# Designing a minibinder for an Sm ribonucleo-like protein

A binder that meets a protein along the edge of a β-strand must pair with backbone groups that water already satisfies, while fitting its side chains among charged and nonpolar neighbours. This site, on an Sm ribonucleo-like protein from Bryobacterales, posed that problem with a strand, an adjacent helix and an N-terminal loop. Every structure here was computed, and every verdict on binding is a prediction drawn from a modelled interface, with nothing measured.

Target sequence: MPKSKAPAQTFVEPQYLTELVQSKAPVRVKLLTDEEYEGYIEYWDAGFIRLTRTDGPNLFIFKDQIKYIAELKD

Starting 75-residue binder: GKFPGPAIIIYGPRYGGYAVRAMFRQIAEREDLSDEEKLEEARRRLREYFPELSDEDIEFFVEQFREYLRELRRR

Here is the predicted structure of the unmutated complex.
Amino acid sequence: MPKSKAPAQTFVEPQYLTELVQSKAPVRVKLLTDEEYEGYIEYWDAGFIRLTRTDGPNLFIFKDQIKYIAELKD
Amino acid sequence: GKFPGPAIIIYGPRYGGYAVRAMFRQIAEREDLSDEEKLEEARRRLREYFPELSDEDIEFFVEQFREYLRELRRR
């Protein structure tokens, strides 16, 4: 159990992923290796995302390799 | 809407995917804090809750929160 006192969250991650898929929002996906990829999330399930990139191969990225996903604005 | 807040999901083994929008909204609603104080509170919570994030990662998220605060002030 985390000791960080973050507020509890249940089932919010799927809502955010759905929002990002529907909007085709550009995102940054940063891996635990600190590698970064840019694109939009085409689809996902409980274990991975499918990231479509304009200037590189499309990727399957397992969620356990991800440090964060962030929508890019501006 | 125009004020949902940044879509950022932080992943970790003990919490899976953790979306920070609610935390940022809570801080933004603190009428007793200036914008700079809100940014500092966001840094403090991110560092406390997600020790795996680097300072560079935290500053990236704080900049997203800064843009959100600017957008709220336009309203």

The binder's first strand paired with target Lys67, Ile69 and Glu71. Each candidate altered the binder and was compared with the working design, the best found up to that point.

## 1. Asp57Leu and Phe61Lys

Binder Asp57 formed salt bridges with target Lys30 and Lys67, and both it and Phe61 rested on target Tyr68. The modelled interface deteriorated sharply, and the candidate could not be placed reliably. Removing an acid while adding a base beside target lysines probably spoiled the charge match.

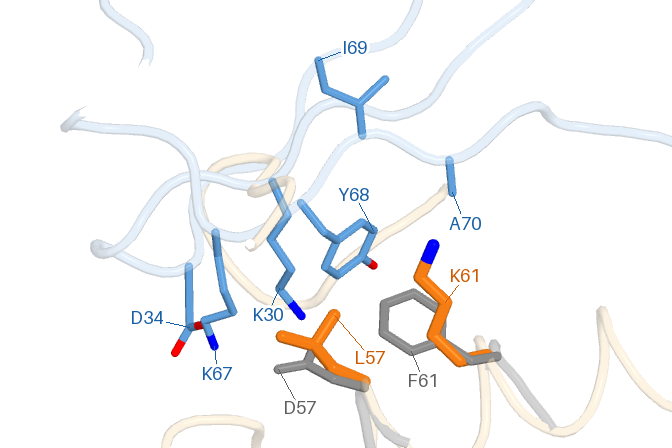
Asp57Leu and Phe61Lys overlaid on the earlier pose near target Lys30, Lys67 and Tyr68, with old side chains gray, new ones orange and target residues blue. Throughout, dashed lines are the polar contacts of just the one model drawn; the text follows the consensus of the predictions, so the two can differ.

## 2. Ala7Ser and Ala19Val

Binder Ala7 paired with the backbone of target Glu71, while Ala19 hydrogen-bonded through its backbone to target Gln9 and touched Tyr16. The modelled interface was essentially unchanged, and neither substitution was kept. Ser7 added a hydrogen bond to target Glu71 and Val19 reached Val12 and Glu13, but binder Ile9 left target Tyr16, perhaps cancelling the gains.

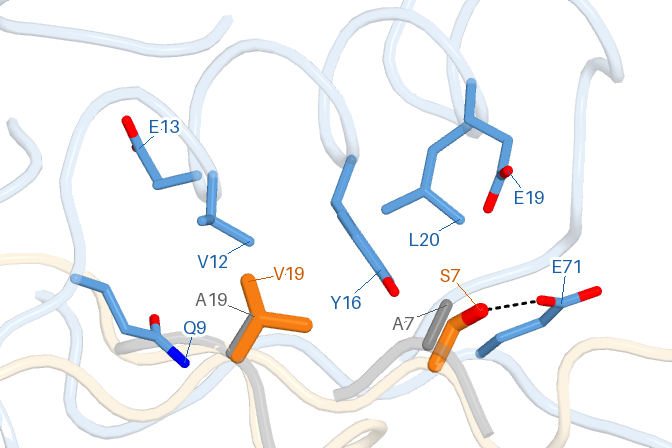
Ala7Ser and Ala19Val with target Val12, Glu13, Tyr16 and Glu71.

## 3. Ala19Ile and Glu48Asn

Binder Ala19 lay against target Tyr16, and Glu48 grazed target Ser4 and Lys5. This time the modelled interface deteriorated. Ile19 reached the same target residues as valine had, and Asn48 only brushed target Pro2. The contacts offered no clear explanation.

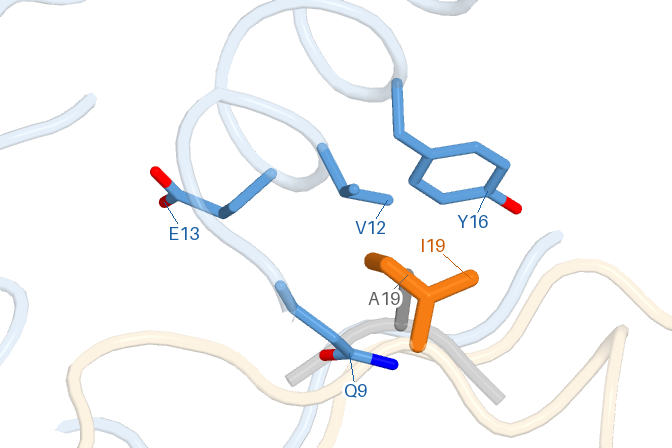
Ala19Ile with target Gln9, Val12, Glu13 and Tyr16.

## 4. Ile10Phe and Tyr11Leu

Binder Ile10 had little target contact, whereas Tyr11 hydrogen-bonded to target Glu13 and packed against Lys63, Ile66 and Ile69. A large deterioration of the modelled interface followed. Phe10 remained peripheral, and Leu11 retained only its backbone pairing with target Lys67. Leucine, shorter and without a hydroxyl, probably left the tyrosine's niche unfilled.

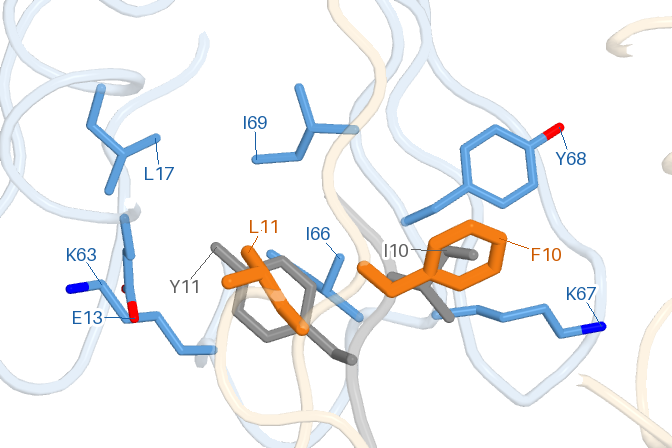
Ile10Phe and Tyr11Leu with target Glu13, Lys63, Ile66 and Ile69.

## 5. Tyr11Leu and Tyr18Gln

Binder Tyr11 sat between target Glu13 and Ile66. Tyr18 covered target Ala6, Pro7 and Gln9 and hydrogen-bonded to the Pro7 backbone. The modelled interface deteriorated severely, and no dependable pose emerged. Losing both rings may have loosened separate parts of the interface at once.

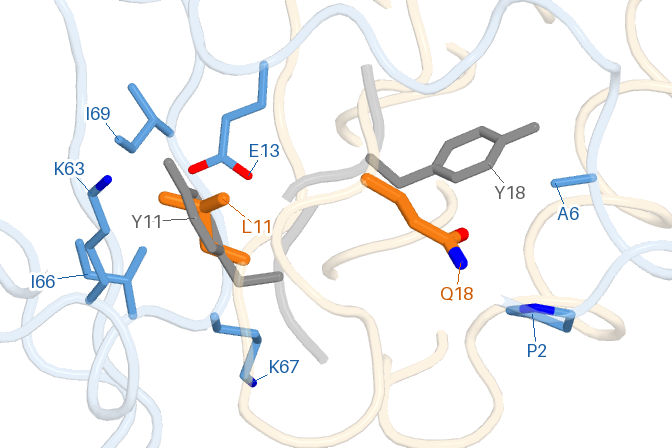
Tyr11Leu and Tyr18Gln with target Ala6, Glu13, Lys63 and Ile66.

## 6. Tyr18Asn and Tyr49Arg

Both binder tyrosines lay on the target's N-terminal loop, Tyr18 from Ala6 to Gln9 and Tyr49 from Ser4 to Pro7. Replacing them made the modelled interface deteriorate. Asn18 and Arg49 scarcely met the target, suggesting that broad rings suited its alanine and proline better than these polar groups did.

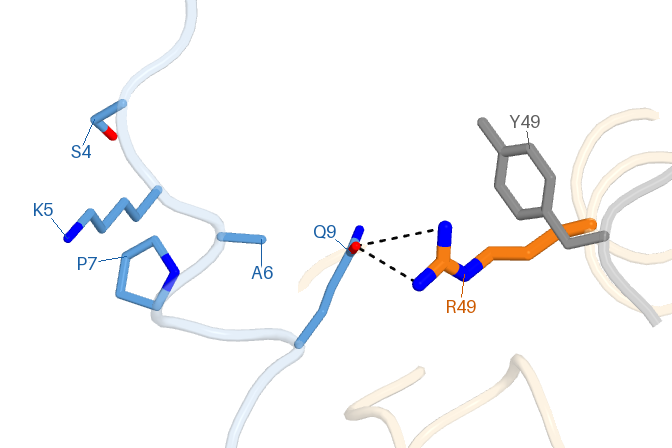
Tyr49Arg with target Ser4, Lys5, Ala6, Pro7 and Gln9.

## 7. Glu52Trp and Phe60Arg

Binder Glu52 skimmed target Lys67, while Phe60 packed against target Arg28, Tyr68 and Ala70. The modelled interface deteriorated. Trp52 added little contact. Arg60 formed a salt bridge with target Glu36 but approached Arg28 and Lys30, and binder Asp57 lost its bridge to target Lys67. Repulsion and reduced packing plausibly outweighed the new ion pair.

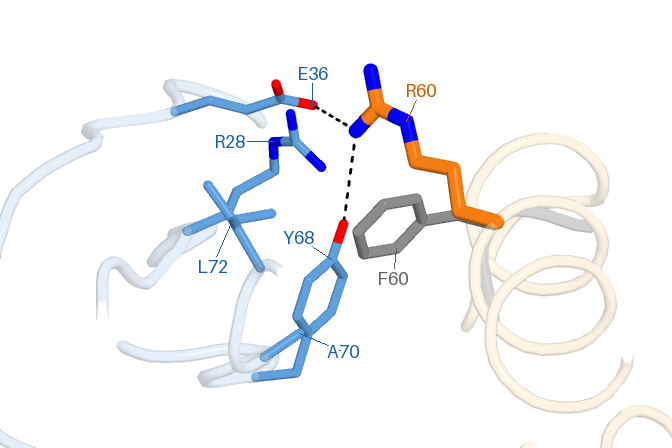
Phe60Arg with target Arg28, Glu36, Tyr68 and Ala70.

## 8. Glu48Phe and Glu67Lys

Binder Glu48 lay just within reach of target Ser4 and Lys5, and Glu67 of target Lys73. The modelled interface improved, and this candidate became the working design. Binder Lys67 hydrogen-bonded to the backbone of target Lys73 and packed against Lys73 and Asp74, while Phe48 stayed marginal. A base may have suited the target's C-terminal end, although neither substitution was tested alone.

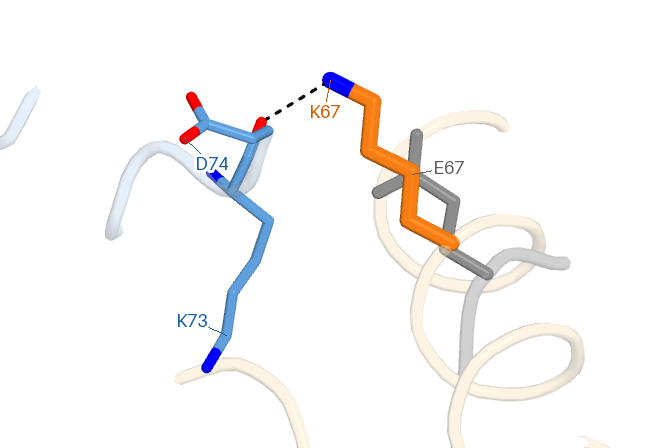
Glu67Lys with target Lys73 and Asp74.

## 9. Tyr18His and Phe48Trp

Binder Tyr18 spanned target Ala6, Pro7 and Gln9, and Phe48 grazed target Lys3 and Lys5. Here the modelled interface deteriorated greatly. Trp48 reached target Met1 and Pro2, but His18 held only Gln9, and binder Ala19 lost its hydrogen bond to that residue. The smaller ring probably covered too little of the loop.

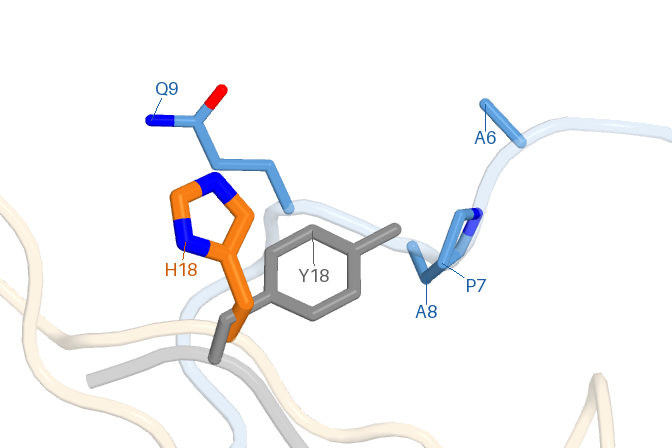
Tyr18His with target Ala6, Pro7 and Gln9.

## 10. Ala7Ser and Tyr11Trp

In the working design, Ala7 touched target Tyr16 and Leu20, and Tyr11 lay among target Glu13, Lys63, Ile66 and Ile69. The result was a steep deterioration of the modelled interface. Ser7 lost that packing. Trp11 still hydrogen-bonded to target Glu13 but no longer paired with the backbone of target Lys67, so its bulk may have displaced the strand.

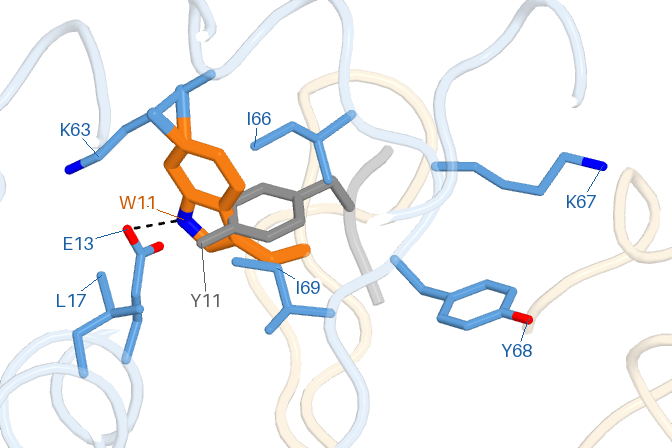
Tyr11Trp with target Glu13, Lys63, Ile66, Lys67 and Ile69.

## 11. Ile9Arg and Phe48Met

Binder Ile9 paired with target Ile69 and packed against Glu13, Tyr16 and Leu17, while Phe48 remained at the rim. The modelled interface deteriorated markedly. Met48 touched target Ser4, and Arg9 kept the pairing but lost target Leu17. Binder Ala19 and Arg21 also left target Tyr16. A long, charged side chain probably fitted this largely nonpolar spot poorly.

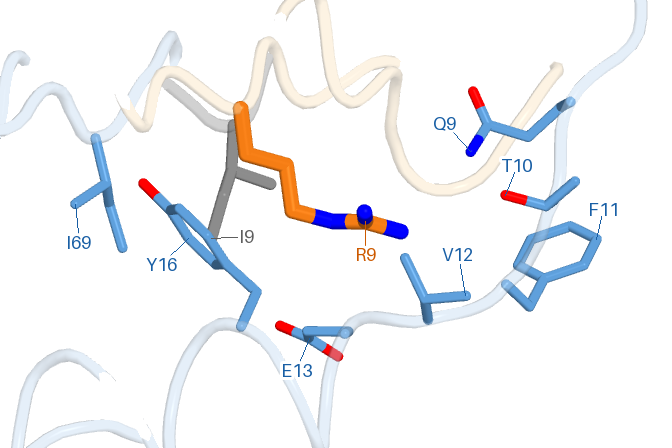
Ile9Arg with target Glu13, Tyr16 and Ile69.

## 12. Ile8Trp and Ala19Pro

Binder Ile8 rested on target Ala70, and the Ala19 backbone hydrogen-bonded to target Gln9. With these substitutions the modelled interface deteriorated heavily. Trp8 kept its contact and added a hydrogen bond to the backbone of target Glu71. Pro19 lost the Gln9 bond, and binder Tyr18 also left that residue. Proline lacks a backbone NH, which may explain part of the loss.

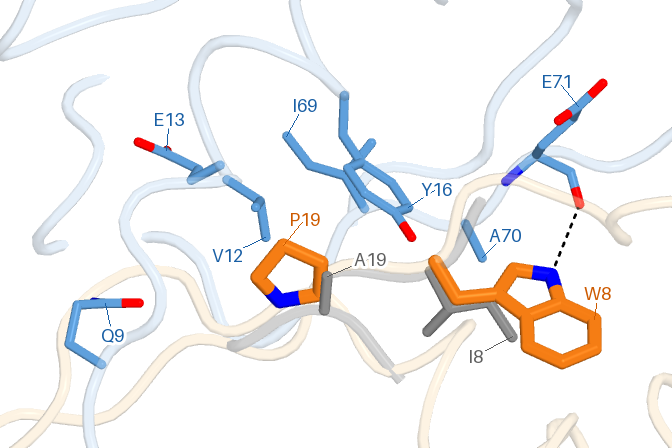
Ile8Trp and Ala19Pro with target Gln9, Tyr16, Ala70 and Glu71.

## 13. Tyr11Gln and Tyr49Met

Binder Tyr11 filled the niche beside target Glu13, and Tyr49 lay on target Lys5 and Ala6. The modelled interface deteriorated by a wide margin. Gln11 preserved the hydrogen bonds to target Glu13 and Lys67 but packed only against Ile66, and Met49 had no lasting contact. Hydrogen bonding apparently could not make up for the missing rings.

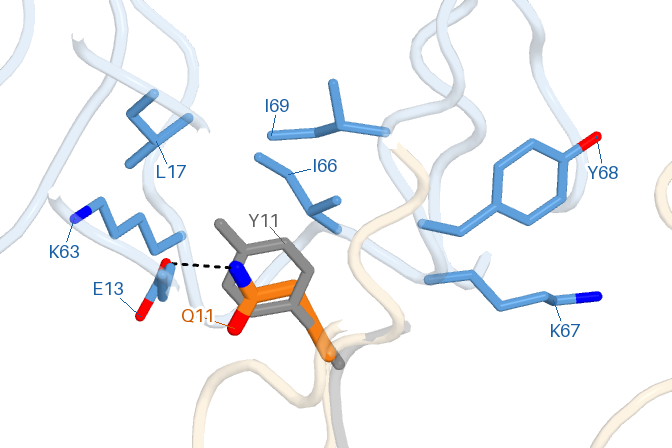
Tyr11Gln with target Glu13, Lys63, Ile66 and Ile69.

## 14. Lys2Pro and Ala7Thr

Binder Lys2 made no persistent target contact, while Ala7 paired with target Glu71 and touched Tyr16 and Leu20. The modelled interface improved, and both substitutions entered the working design. Thr7 retained the pairing and packing and added a side-chain hydrogen bond to target Glu71. Its methyl group may have preserved packing that serine lacked. Pro2 stayed clear of the target, though an indirect contribution could not be excluded.

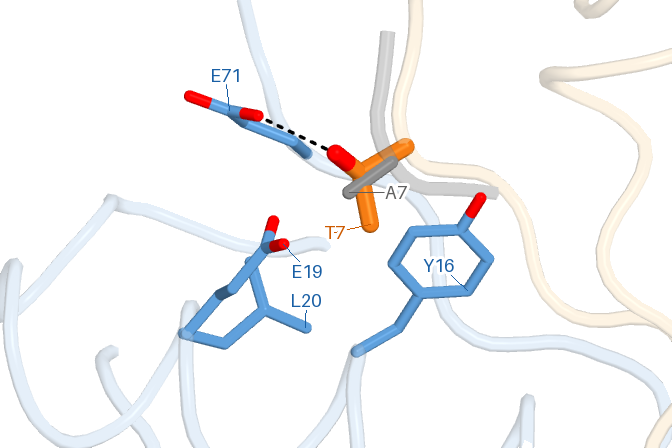
Ala7Thr with target Tyr16, Leu20 and Glu71.

## 15. Ile10Ser and Phe50Ser

Binder Ile10 only brushed target Lys67 and Tyr68, as Phe50 did target Ala6. The modelled interface deteriorated sharply. Neither serine gained a contact, and binder Tyr18 and Ala19 lost their hydrogen bonds to the target's loop. The original nonpolar residues may have supported the binder's own fold and so positioned their neighbours.

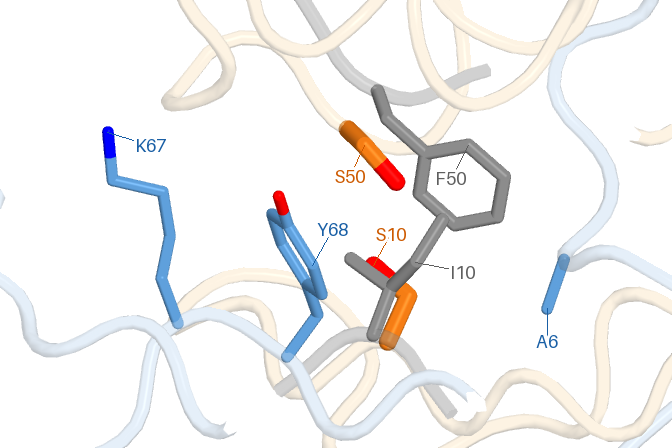
Ile10Ser and Phe50Ser with target Ala6, Lys67 and Tyr68.

## 16. Ile9His and Ile10Arg

Binder Ile9 nestled against target Glu13, Tyr16 and Leu17, and Ile10 lay near target Lys67 and Tyr68. Deterioration of the modelled interface was severe, leaving no trustworthy pose. Placing polar side chains at adjacent positions may have disrupted both target packing and the binder's strand.

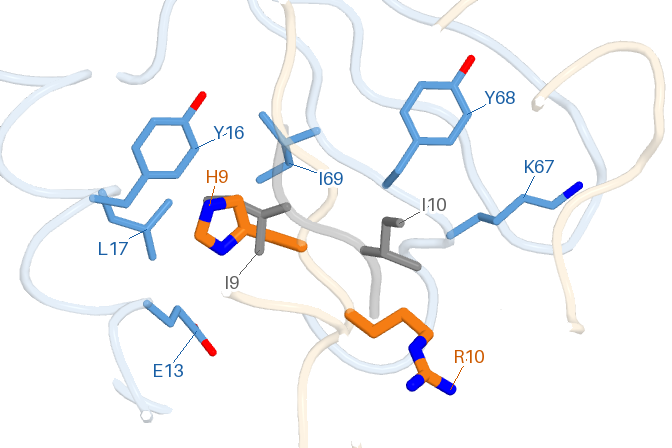
Ile9His and Ile10Arg with target Tyr16, Leu17, Lys67 and Tyr68.

## 17. Tyr11Arg and Tyr49Trp

Binder Tyr11 hydrogen-bonded to target Glu13 and packed as far as Ile69, while Tyr49 covered target Lys5 and Ala6. The modelled interface deteriorated greatly. Arg11 formed a salt bridge with target Glu13 but lost Ile69. Trp49 extended to target Pro7, while binder Tyr18 lost its hydrogen bond there. Either change could have disturbed a close fit.

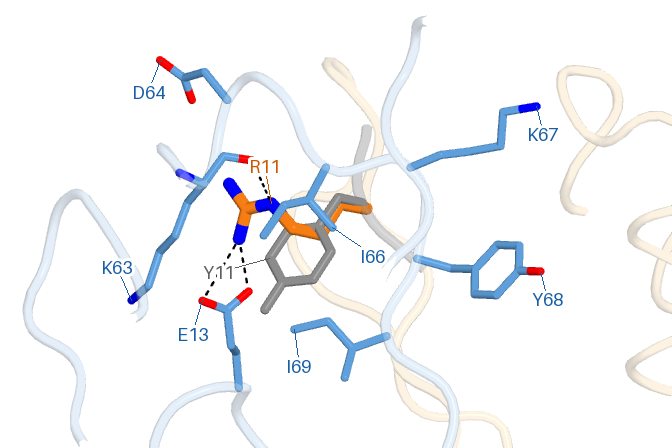
Tyr11Arg with target Glu13, Lys63, Ile66 and Ile69.

## 18. Ile8Phe and Phe60Asp

Binder Ile8 touched target Ala70, and Phe60 covered target Arg28, Tyr68, Ala70 and Leu72. A large deterioration of the modelled interface resulted. Phe8 kept its contact. Asp60 hydrogen-bonded to target Tyr68 but abandoned the packing and approached Glu36. Since arginine had also accompanied a loss here, the patch seemed to prefer an uncharged ring.

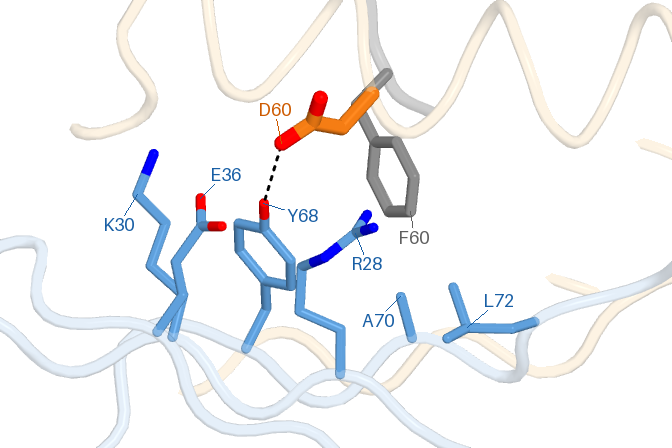
Phe60Asp with target Arg28, Glu36, Tyr68, Ala70 and Leu72.

## 19. Tyr49Met and Phe60Leu

Binder Tyr49 lay on target Lys5 and Ala6, and Phe60 stretched from target Arg28 to Leu72. The modelled interface deteriorated. Met49 again made no lasting contact, and Leu60 kept target Arg28 and Tyr68 but missed Ala70 and Leu72. Nonpolar character alone was probably insufficient without the reach of the rings.

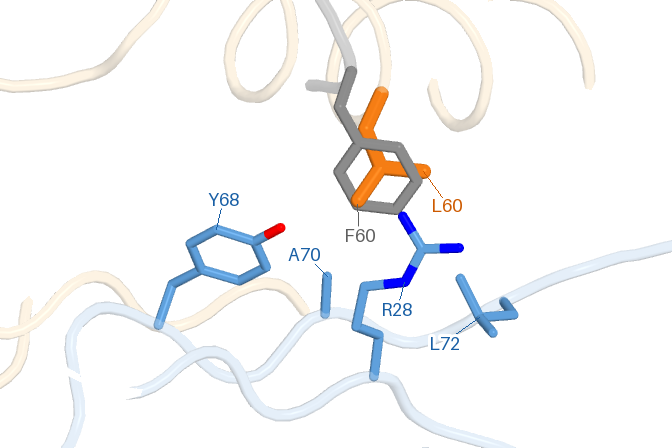
Phe60Leu with target Arg28, Tyr68, Ala70 and Leu72.

## The final design

Candidate 14 was the best overall, carrying Lys2Pro, Ala7Thr, Glu48Phe and Glu67Lys. Its interface was predicted with confidence and improved on that of the starting design.

Final sequence: GPFPGPTIIIYGPRYGGYAVRAMFRQIAEREDLSDEEKLEEARRRLRFYFPELSDEDIEFFVEQFRKYLRELRRR

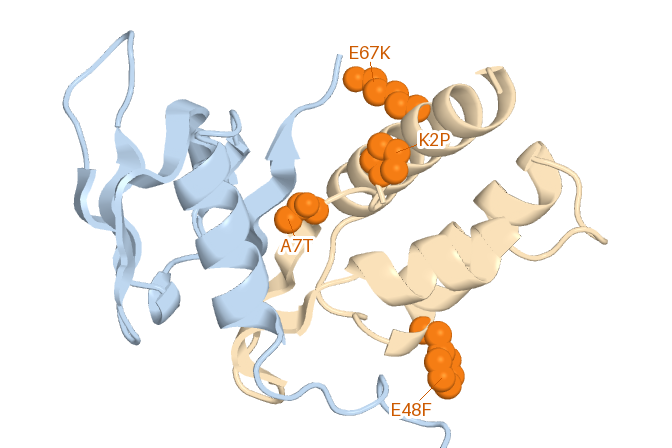
The final complex, with the target pale blue, the binder pale orange and side chains that differ from the start shown as orange spheres.

## What this target wants from a binder

Because substitutions came in pairs, the preferences at single positions remained inferences. The predictions favored a binder strand paired with target Lys67, Ile69 and Glu71. On that strand they favored a small side chain with both methyl and hydroxyl groups at position 7, a branched nonpolar one at 9 against the target helix, and tyrosine at 11, combining packing with a hydrogen bond to target Glu13.

Elsewhere on the binder, they favored tyrosines at 18 and 49 over the target's N-terminal loop, a small residue with a free backbone NH at 19, and phenylalanines at 60 and 61 against target Tyr68. The preferred charges were an acid at binder 57, facing target Lys30 and Lys67, and a base at binder 67, near target Asp74.

The predictions argued against charge at binder positions 9 and 60, proline at 19, and shrinking the nonpolar residues at 10 and 50 together. Above all, they disfavored giving up well-fitted aromatic packing for a new hydrogen bond or salt bridge.